The starting design is an antibody Fv modelled against the halobacterial output domain-containing protein from Halobacteria (the target sequence may be just one domain of it).

Target: MTQTLEADSDGVCERIVMAVATLENTEPVELPPLFEAVDPDALTAAFETTESGAERTGRIAFPYAGYDVTVEFGDEPVVTVE

Starting design: VH: QVQLQESGPGLVKPSETLSLTCTVSGFSISDYMLHWVRQAPGKGLEWLGVIFGEDITLYNTPFTSRLTISVDTSKNQFSLKLSSVTAADTAVYYCARNEGRPFAHWGQGTLVTVSS VL: EIVLTQSPDFQSVTPKEKVTITCRASQSFSKLLHWYQQKPDQSPKLLIKHASESVSGIPSRFSGSGSGTDFTLTINSLEAEDAATYYCQQSNEKPITFGQGTKLEIK

Structure prediction before any mutation:
Amino acid sequence: MTQTLEADSDGVCERIVMAVATLENTEPVELPPLFEAVDPDALTAAFETTESGAERTGRIAFPYAGYDVTVEFGDEPVVTVE
Amino acid sequence: QVQLQESGPGLVKPSETLSLTCTVSGFSISDYMLHWVRQAPGKGLEWLGVIFGEDITLYNTPFTSRLTISVDTSKNQFSLKLSSVTAADTAVYYCARNEGRPFAHWGQGTLVTVSS
Amino acid sequence: EIVLTQSPDFQSVTPKEKVTITCRASQSFSKLLHWYQQKPDQSPKLLIKHASESVSGIPSRFSGSGSGTDFTLTINSLEAEDAATYYCQQSNEKPITFGQGTKLEIK
Repeated sequence: MTQTLEADSDGVCERIVMAVATLENTEPVELPPLFEAVDPDALTAAFETTESGAERTGRIAFPYAGYDVTVEFGDEPVVTVE
Repeated sequence: QVQLQESGPGLVKPSETLSLTCTVSGFSISDYMLHWVRQAPGKGLEWLGVIFGEDITLYNTPFTSRLTISVDTSKNQFSLKLSSVTAADTAVYYCARNEGRPFAHWGQGTLVTVSS
Repeated sequence: EIVLTQSPDFQSVTPKEKVTITCRASQSFSKLLHWYQQKPDQSPKLLIKHASESVSGIPSRFSGSGSGTDFTLTINSLEAEDAATYYCQQSNEKPITFGQGTKLEIK
């Protein structure tokens, strides 16, 4: 089963954990810490503007808790868990 | 203290949309995974789907094209909509909350009959 | 999808006897299996969690065991109020699935 969620810099890490918890049918506290799979500050920083004021675009992909997590940032940022 | 209560029409016509609401009390609705489970008369239990937070949903495969689960936090309610119903959708519908992994809290159930 | 198969489908039992109900999973998983009791016109009630853990307010005559693919619910001295249908449920993966149920009646 696959989850696709809108994301922003303030909630991206929480959204990843909540999506995986829902797929696992478990409470978020029972999951491995997200920082063991990805640098949370890197995820947050991906949503910030460059020094010239432009939006960053791209994607970050990593395994977490047995799922493939993809964060797409830019115009319509989204988290996909599969 | 923790309570869930289903409500909605008991009769729905074929091809229309079945719509149910679960009103909860004793907890914040956005802090827990909330589920819909149904039981056809004389049959077993069938998991329909779950919502966590306000918009993180997962639906059982047969229902992915017809089922929508949503939350209204201001009313402490979450809802089920099932489109294009047939007689096969006649069932008692339960809302439930897990505590850990098992479903520790259930509503009383509401029978929905799909008939002309 | 994990299929849960219960045995028996139906059993007529005498009070005070020991009753066992089995649940067999189509795939191996640890102890993420739970048992529910459902009386007529009532919602399910959680009896045993995580294969063998007790639930507050449930009589001690109910116990569970097993892991992997084979799980058992035991009622150690059946009481008349235990006439009900019993379901196992797995929480190892989505979709969440239930066994087909075991109906117990009192002779």

Binder residues carry H: for the heavy chain or L: for the light chain, while target residues have no prefix. Numbering is sequential along each chain rather than by an antibody scheme.

The Fv sits on a target helix, the loop after it and the nearby N-terminus. CDR-H2 covers M18, T22 and L23 and reaches R15 and Q3, CDR-H1 rests around A21 and T22, CDR-H3 meets E24 and T26, and CDR-L3 lies against M1 and N25. All structures here are computed, and every effect on binding is a prediction from the modelled interface, not a measurement. Each design is compared with its parent, the best design so far.

## Design 1: H:N98→Q

H:N98 in CDR-H3 only grazes N25, and the edit lengthens its side chain by one carbon. Versus the parent, H:N98→Q is predicted to bind worse. No reliable pose emerges, so contacts cannot explain the loss.

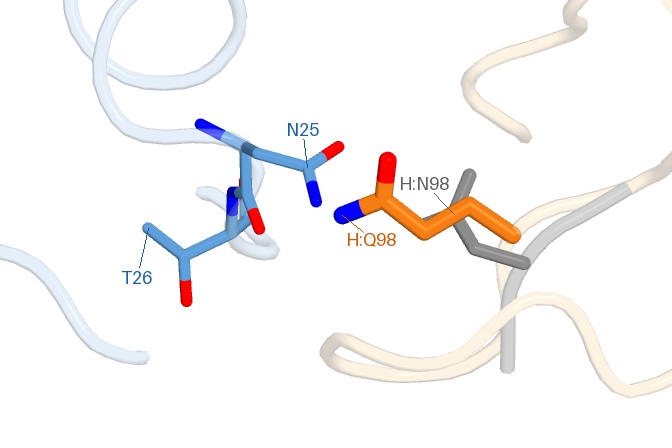
H:N98→Q is overlaid on the parent's pose near N25 and T26, with the old side chain gray, the new one orange and target residues blue. Each close-up shows one of several predicted models, with close polar atoms joined by dashes; some don't hold up in repeat predictions, and the text doesn't count them.

## Design 2: H:F52→L

H:F52 in CDR-H2 lies against M18 and P28. Per the model, H:F52→L probably lowers affinity for the target. The new pose is uncertain, but leucine may cover this nonpolar patch less well than a flat ring does.

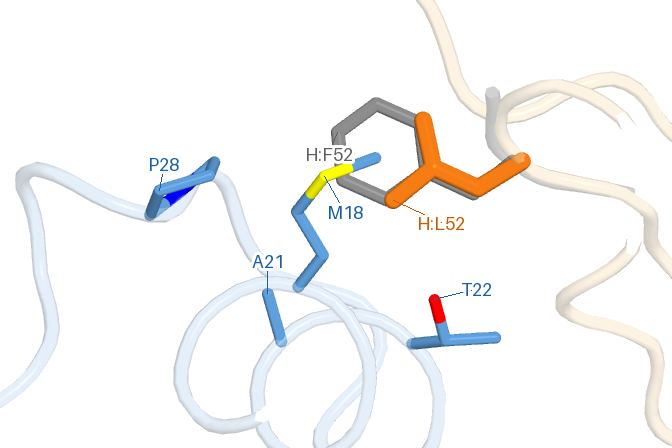
H:F52→L is placed on the parent's pose beside M18, A21, T22 and P28.

## Design 3: H:M33→L + H:N98→Q

H:M33 in CDR-H1 nestles among A21, T22, N25 and T26, while H:N98 brushes N25. In this variant, predicted binding is much weaker than in the parent. The complex has no dependable pose. Since the drop exceeds that for H:N98→Q alone, branched leucine probably fits poorly in place of flexible methionine.

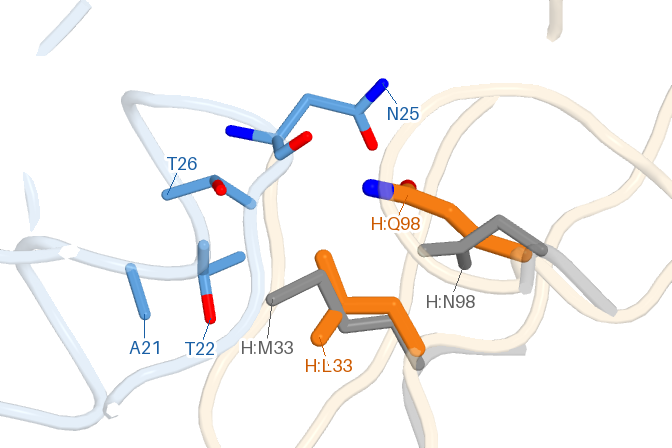
H:M33→L + H:N98→Q is superimposed on the parent's pose with A21, T22, N25 and T26.

## Design 4: H:M33→F

An aromatic ring replaces the methionine touching A21, T22, N25 and T26. With H:M33→F, modelled binding weakens sharply. The binder cannot be placed with confidence, perhaps because a rigid ring is too bulky this close to the helix.

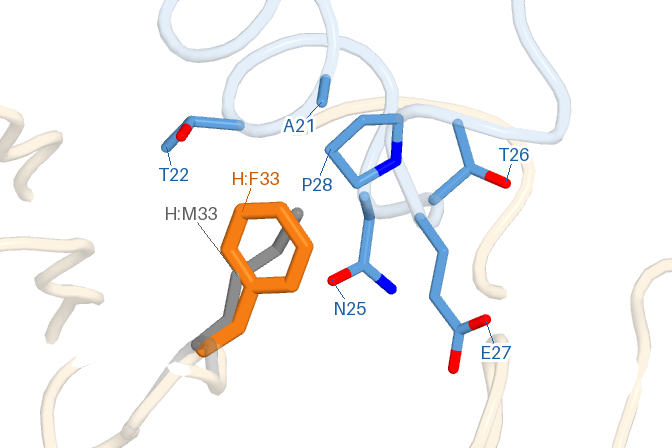
H:M33→F is drawn on the parent's pose amid A21, T22 and N25 through P28.

## Design 5: H:T57→I

H:T57 in CDR-H2 hydrogen-bonds to Q3 through its backbone. Compared with the parent, H:T57→I is expected to bind about equally well. Isoleucine keeps that bond, which likely explains the tolerance. The edit is not carried forward.

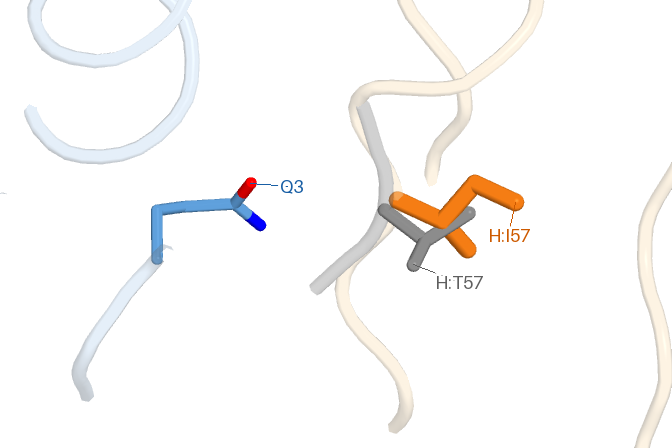
H:T57→I is shown next to Q3.

## Design 6: H:M33→Y + L:I96→H

H:M33 contacts A21, T22, N25 and T26, and L:I96 in CDR-L3 just reaches N25. According to the model, the pair probably lowers affinity greatly. There is no trustworthy pose. Tyrosine may crowd the helix as suggested for phenylalanine, though the histidine could also contribute.

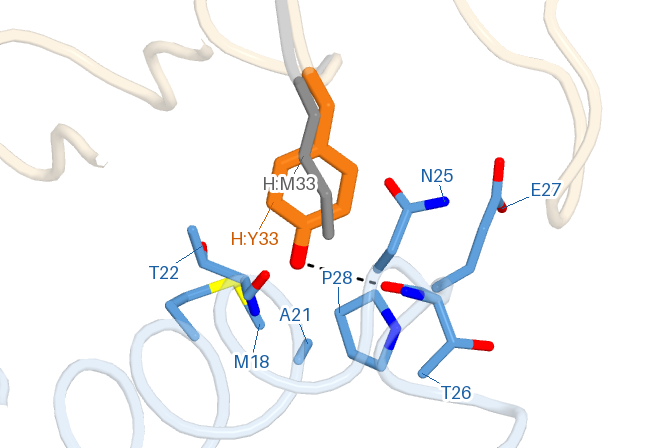
H:M33→Y appears with M18, A21, T22 and N25 through P28.

## Design 7: H:V50→S + H:D55→I

In CDR-H2, H:V50 lightly touches T22 and H:D55 forms a salt bridge with R15. In this variant, the computed interaction is weaker than in the parent. Its geometry is unresolved. Isoleucine cannot pair with arginine's charge, a plausible cost, but neither edit is tested alone.

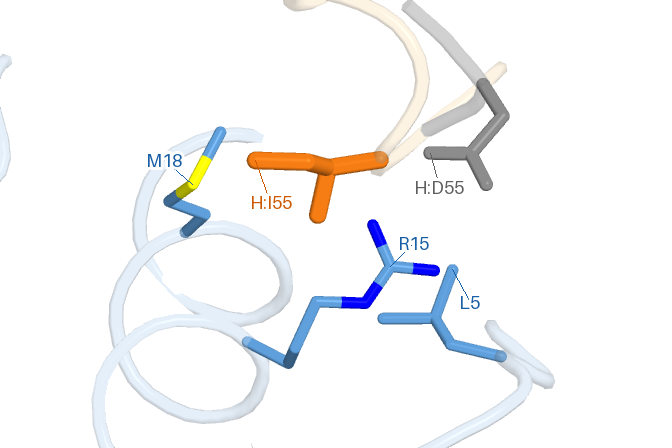
H:D55→I is laid over the parent's pose near L5, R15 and M18.

## Design 8: H:V50→H + H:E99→H

Histidines replace H:V50, which skims T22, and H:E99 in CDR-H3, which skims E27. With both edits, predicted binding weakens. No convincing pose results, and such marginal original contacts do not reveal why.

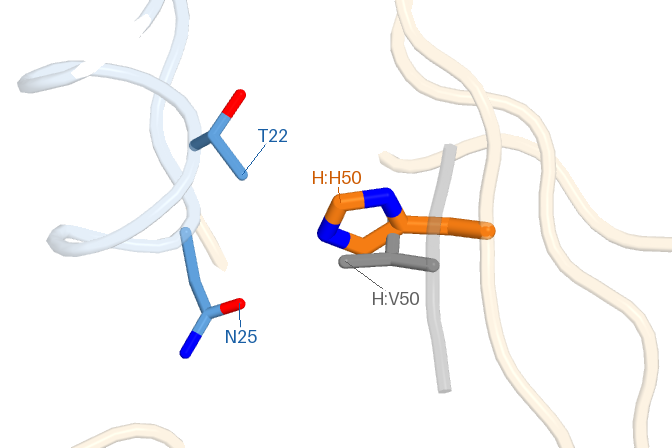
H:V50→H is seen beside T22 and N25.

## Design 9: H:G100→A

H:G100 in CDR-H3 makes glancing contact with N25 and E27. Against the parent, H:G100→A is predicted to bind about as well. The alanine's backbone hydrogen-bonds to E27, and its methyl seems tolerated without being useful. The starting design remains the parent.

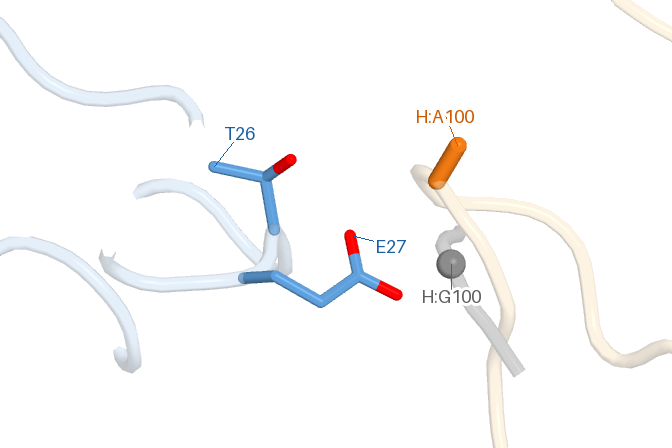
H:G100→A is shown alongside T26 and E27.

## Design 10: L:I96→R

A long, positive side chain replaces L:I96, which sits at the fringe of N25. The model suggests that L:I96→R lowers affinity. With no firm pose, one can only guess that arginine's size or charge is awkward where the light and heavy chains typically meet.

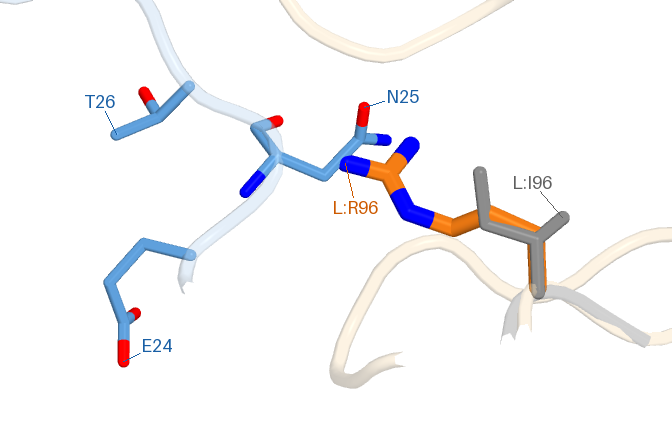
L:I96→R is set on the parent's pose near E24, N25 and T26.

## Design 11: H:M33→Y + H:F52→W

Both side chains grow: H:M33 against A21, T22, N25 and T26, and H:F52 against M18 and P28. In this variant, modelled binding is far weaker than in the parent. The arrangement is uncertain. Overcrowding along the helix is plausible, but cannot be assigned to either ring.

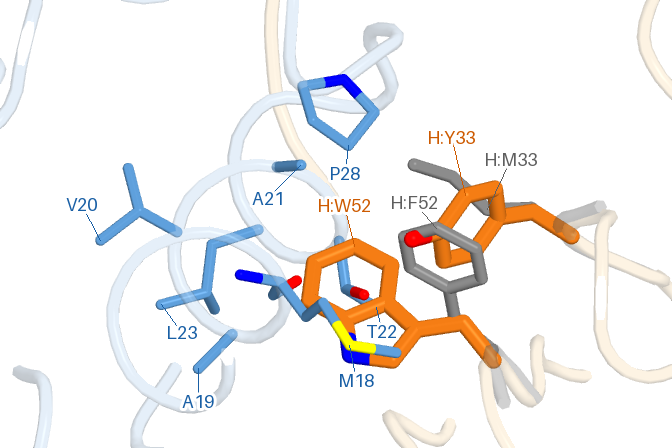
H:M33→Y + H:F52→W is overlaid on the parent's pose with M18 through L23 and P28.

## Design 12: H:M33→R + H:F52→W

Tryptophan again replaces the ring on M18 and P28, while arginine replaces the methionine by A21, T22, N25 and T26. With these edits, binding is expected to weaken. Again no pose is secure. The loss is smaller than in design 11, perhaps because arginine can bend where tyrosine cannot.

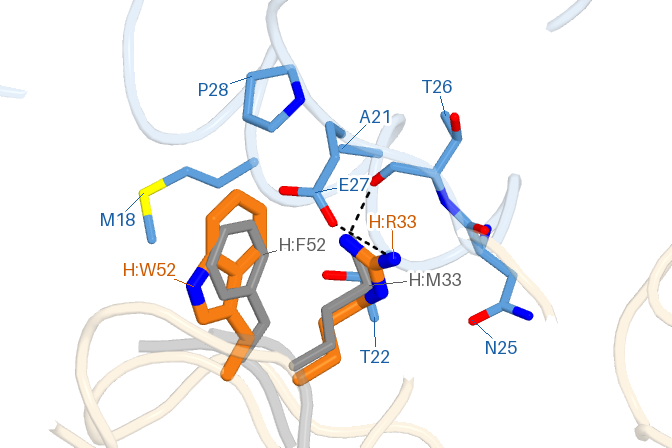
H:M33→R + H:F52→W appears among M18, A21, T22 and N25 through P28.

## Design 13: H:N98→Q + L:K94→N

H:N98 grazes N25. L:K94 in CDR-L3 leans on M1 and N25 and hydrogen-bonds to the backbone of T22. Versus the parent, the pair is predicted to bind far better, and this design becomes the new parent.

H:Q98 now hydrogen-bonds to the backbone of N25. L:N94 stays against M1 and hydrogen-bonds to N25 and the backbone of L23, while H:R101 also settles against N25. The short amide may allow a closer polar fit around this loop. Because H:N98→Q alone fares worse, L:K94→N makes the difference here, although whether it needs the glutamine is untested.

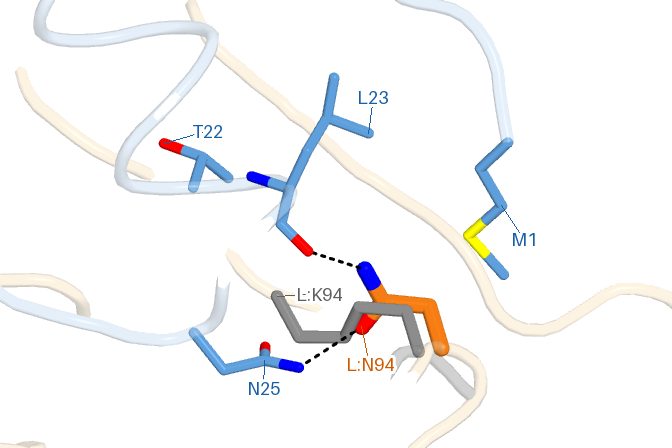
L:K94→N is shown with M1, T22, L23 and N25.

## Design 14: H:Q98→I

A branched hydrocarbon replaces the amide that bonds to the backbone of N25. Per the model, H:Q98→I probably boosts affinity, and it is carried forward with L:N94.

H:I98 rests against T26 and E27. Elsewhere, H:G100 gains a backbone-to-backbone hydrogen bond with E27 and H:F52 reaches A21, while H:R101 loses its packing against N25. Nonpolar contact and a better-seated CDR-H3 apparently outweigh the lost hydrogen bond.

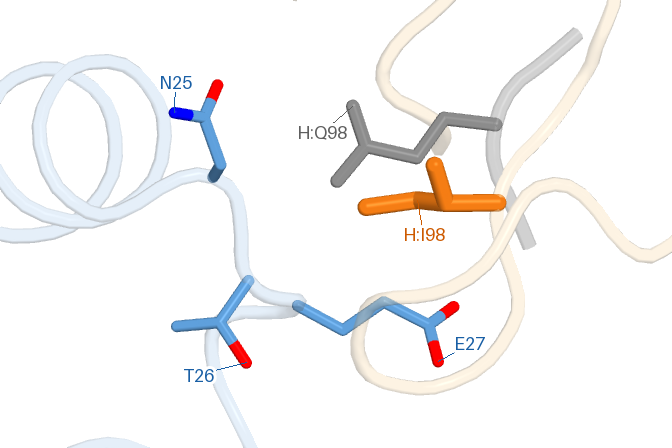
H:Q98→I is drawn beside N25, T26 and E27.

## Design 15: H:R101→Y + L:N94→K

H:R101 in CDR-H3 forms a salt bridge with E24, hydrogen-bonds to its backbone and lies against T26. L:N94 touches M1 and bonds to N25 and the L23 backbone. In this variant, predicted binding is much weaker than in the parent.

H:Y101 contacts N25, T26 and E30 but leaves E24. L:K94 touches M1 and N25 and still hydrogen-bonds to N25, but trades the L23 backbone for that of T22. H:F52 also loses A21. Giving up the charge pair and undoing the asparagine may both hurt, and their shares cannot be separated.

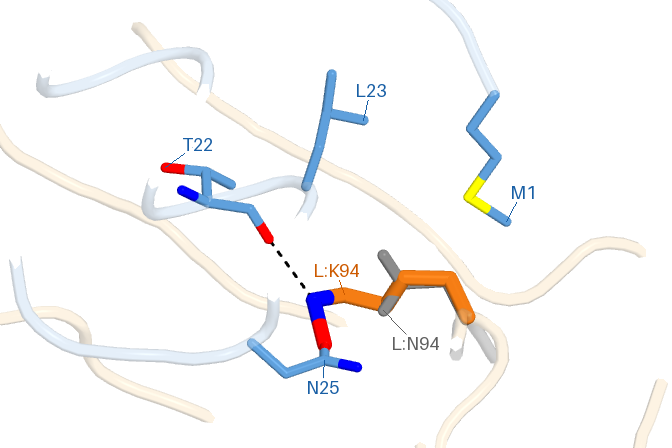
L:N94→K is pictured with M1, T22, L23 and N25.

## Design 16: H:I98→E

A carboxylate replaces the isoleucine resting on T26 and E27. With H:I98→E, computed binding weakens greatly. No reliable pose is found, but repulsion from E27 and the cost of burying a charge are reasonable suspects.

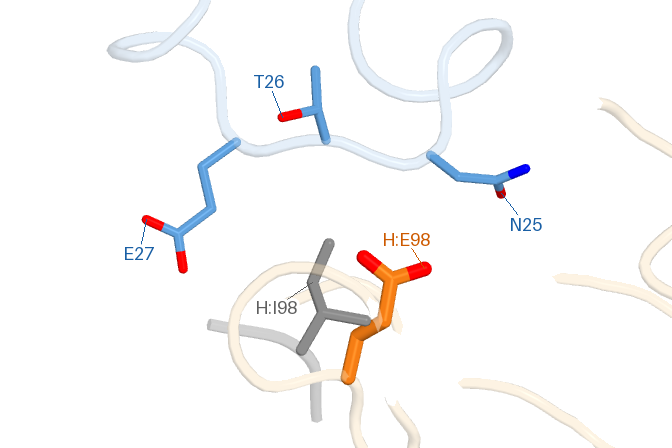
H:I98→E is shown near N25, T26 and E27.

## What this target wants

The best overall is design 14, which carries H:N98→I + L:K94→N relative to the start and is predicted to bind far better, with a confidently modelled interface.

Final design: VH: QVQLQESGPGLVKPSETLSLTCTVSGFSISDYMLHWVRQAPGKGLEWLGVIFGEDITLYNTPFTSRLTISVDTSKNQFSLKLSSVTAADTAVYYCARIEGRPFAHWGQGTLVTVSS VL: EIVLTQSPDFQSVTPKEKVTITCRASQSFSKLLHWYQQKPDQSPKLLIKHASESVSGIPSRFSGSGSGTDFTLTINSLEAEDAATYYCQQSNENPITFGQGTKLEIK

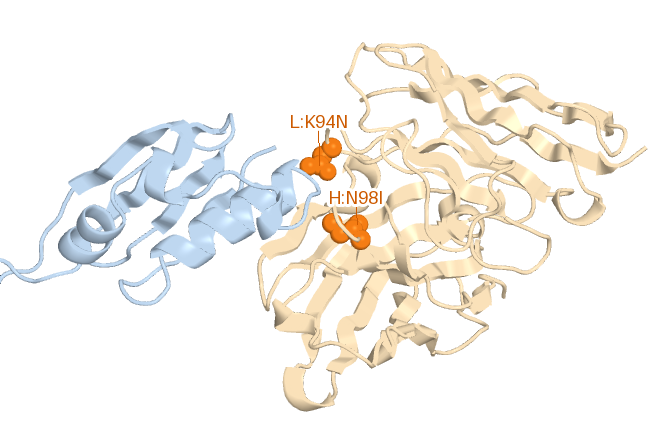
The whole final complex has the target in pale blue, the binder in pale orange and the side chains changed by H:N98→I + L:K94→N as orange spheres.

The predictions favor a close fit to the target stretch from L23 to E27. That means a short amide at L:94 to hydrogen-bond with L23 and N25, and a nonpolar isoleucine at H:98 against T26 and E27. Along the helix, they favor keeping flexible H:M33 and aromatic H:F52, beside the hydrophobic contacts of the unedited H:I56 and H:L58. The charge pairs of H:D55 with R15 and H:R101 with E24 look worth preserving, though each is only removed alongside another edit. H:57 and H:100 bond through their backbones and tolerate the modest changes tried.

The predictions argue against rings or branching at H:33, leucine at H:52, arginine at L:96 and a negative charge at H:98.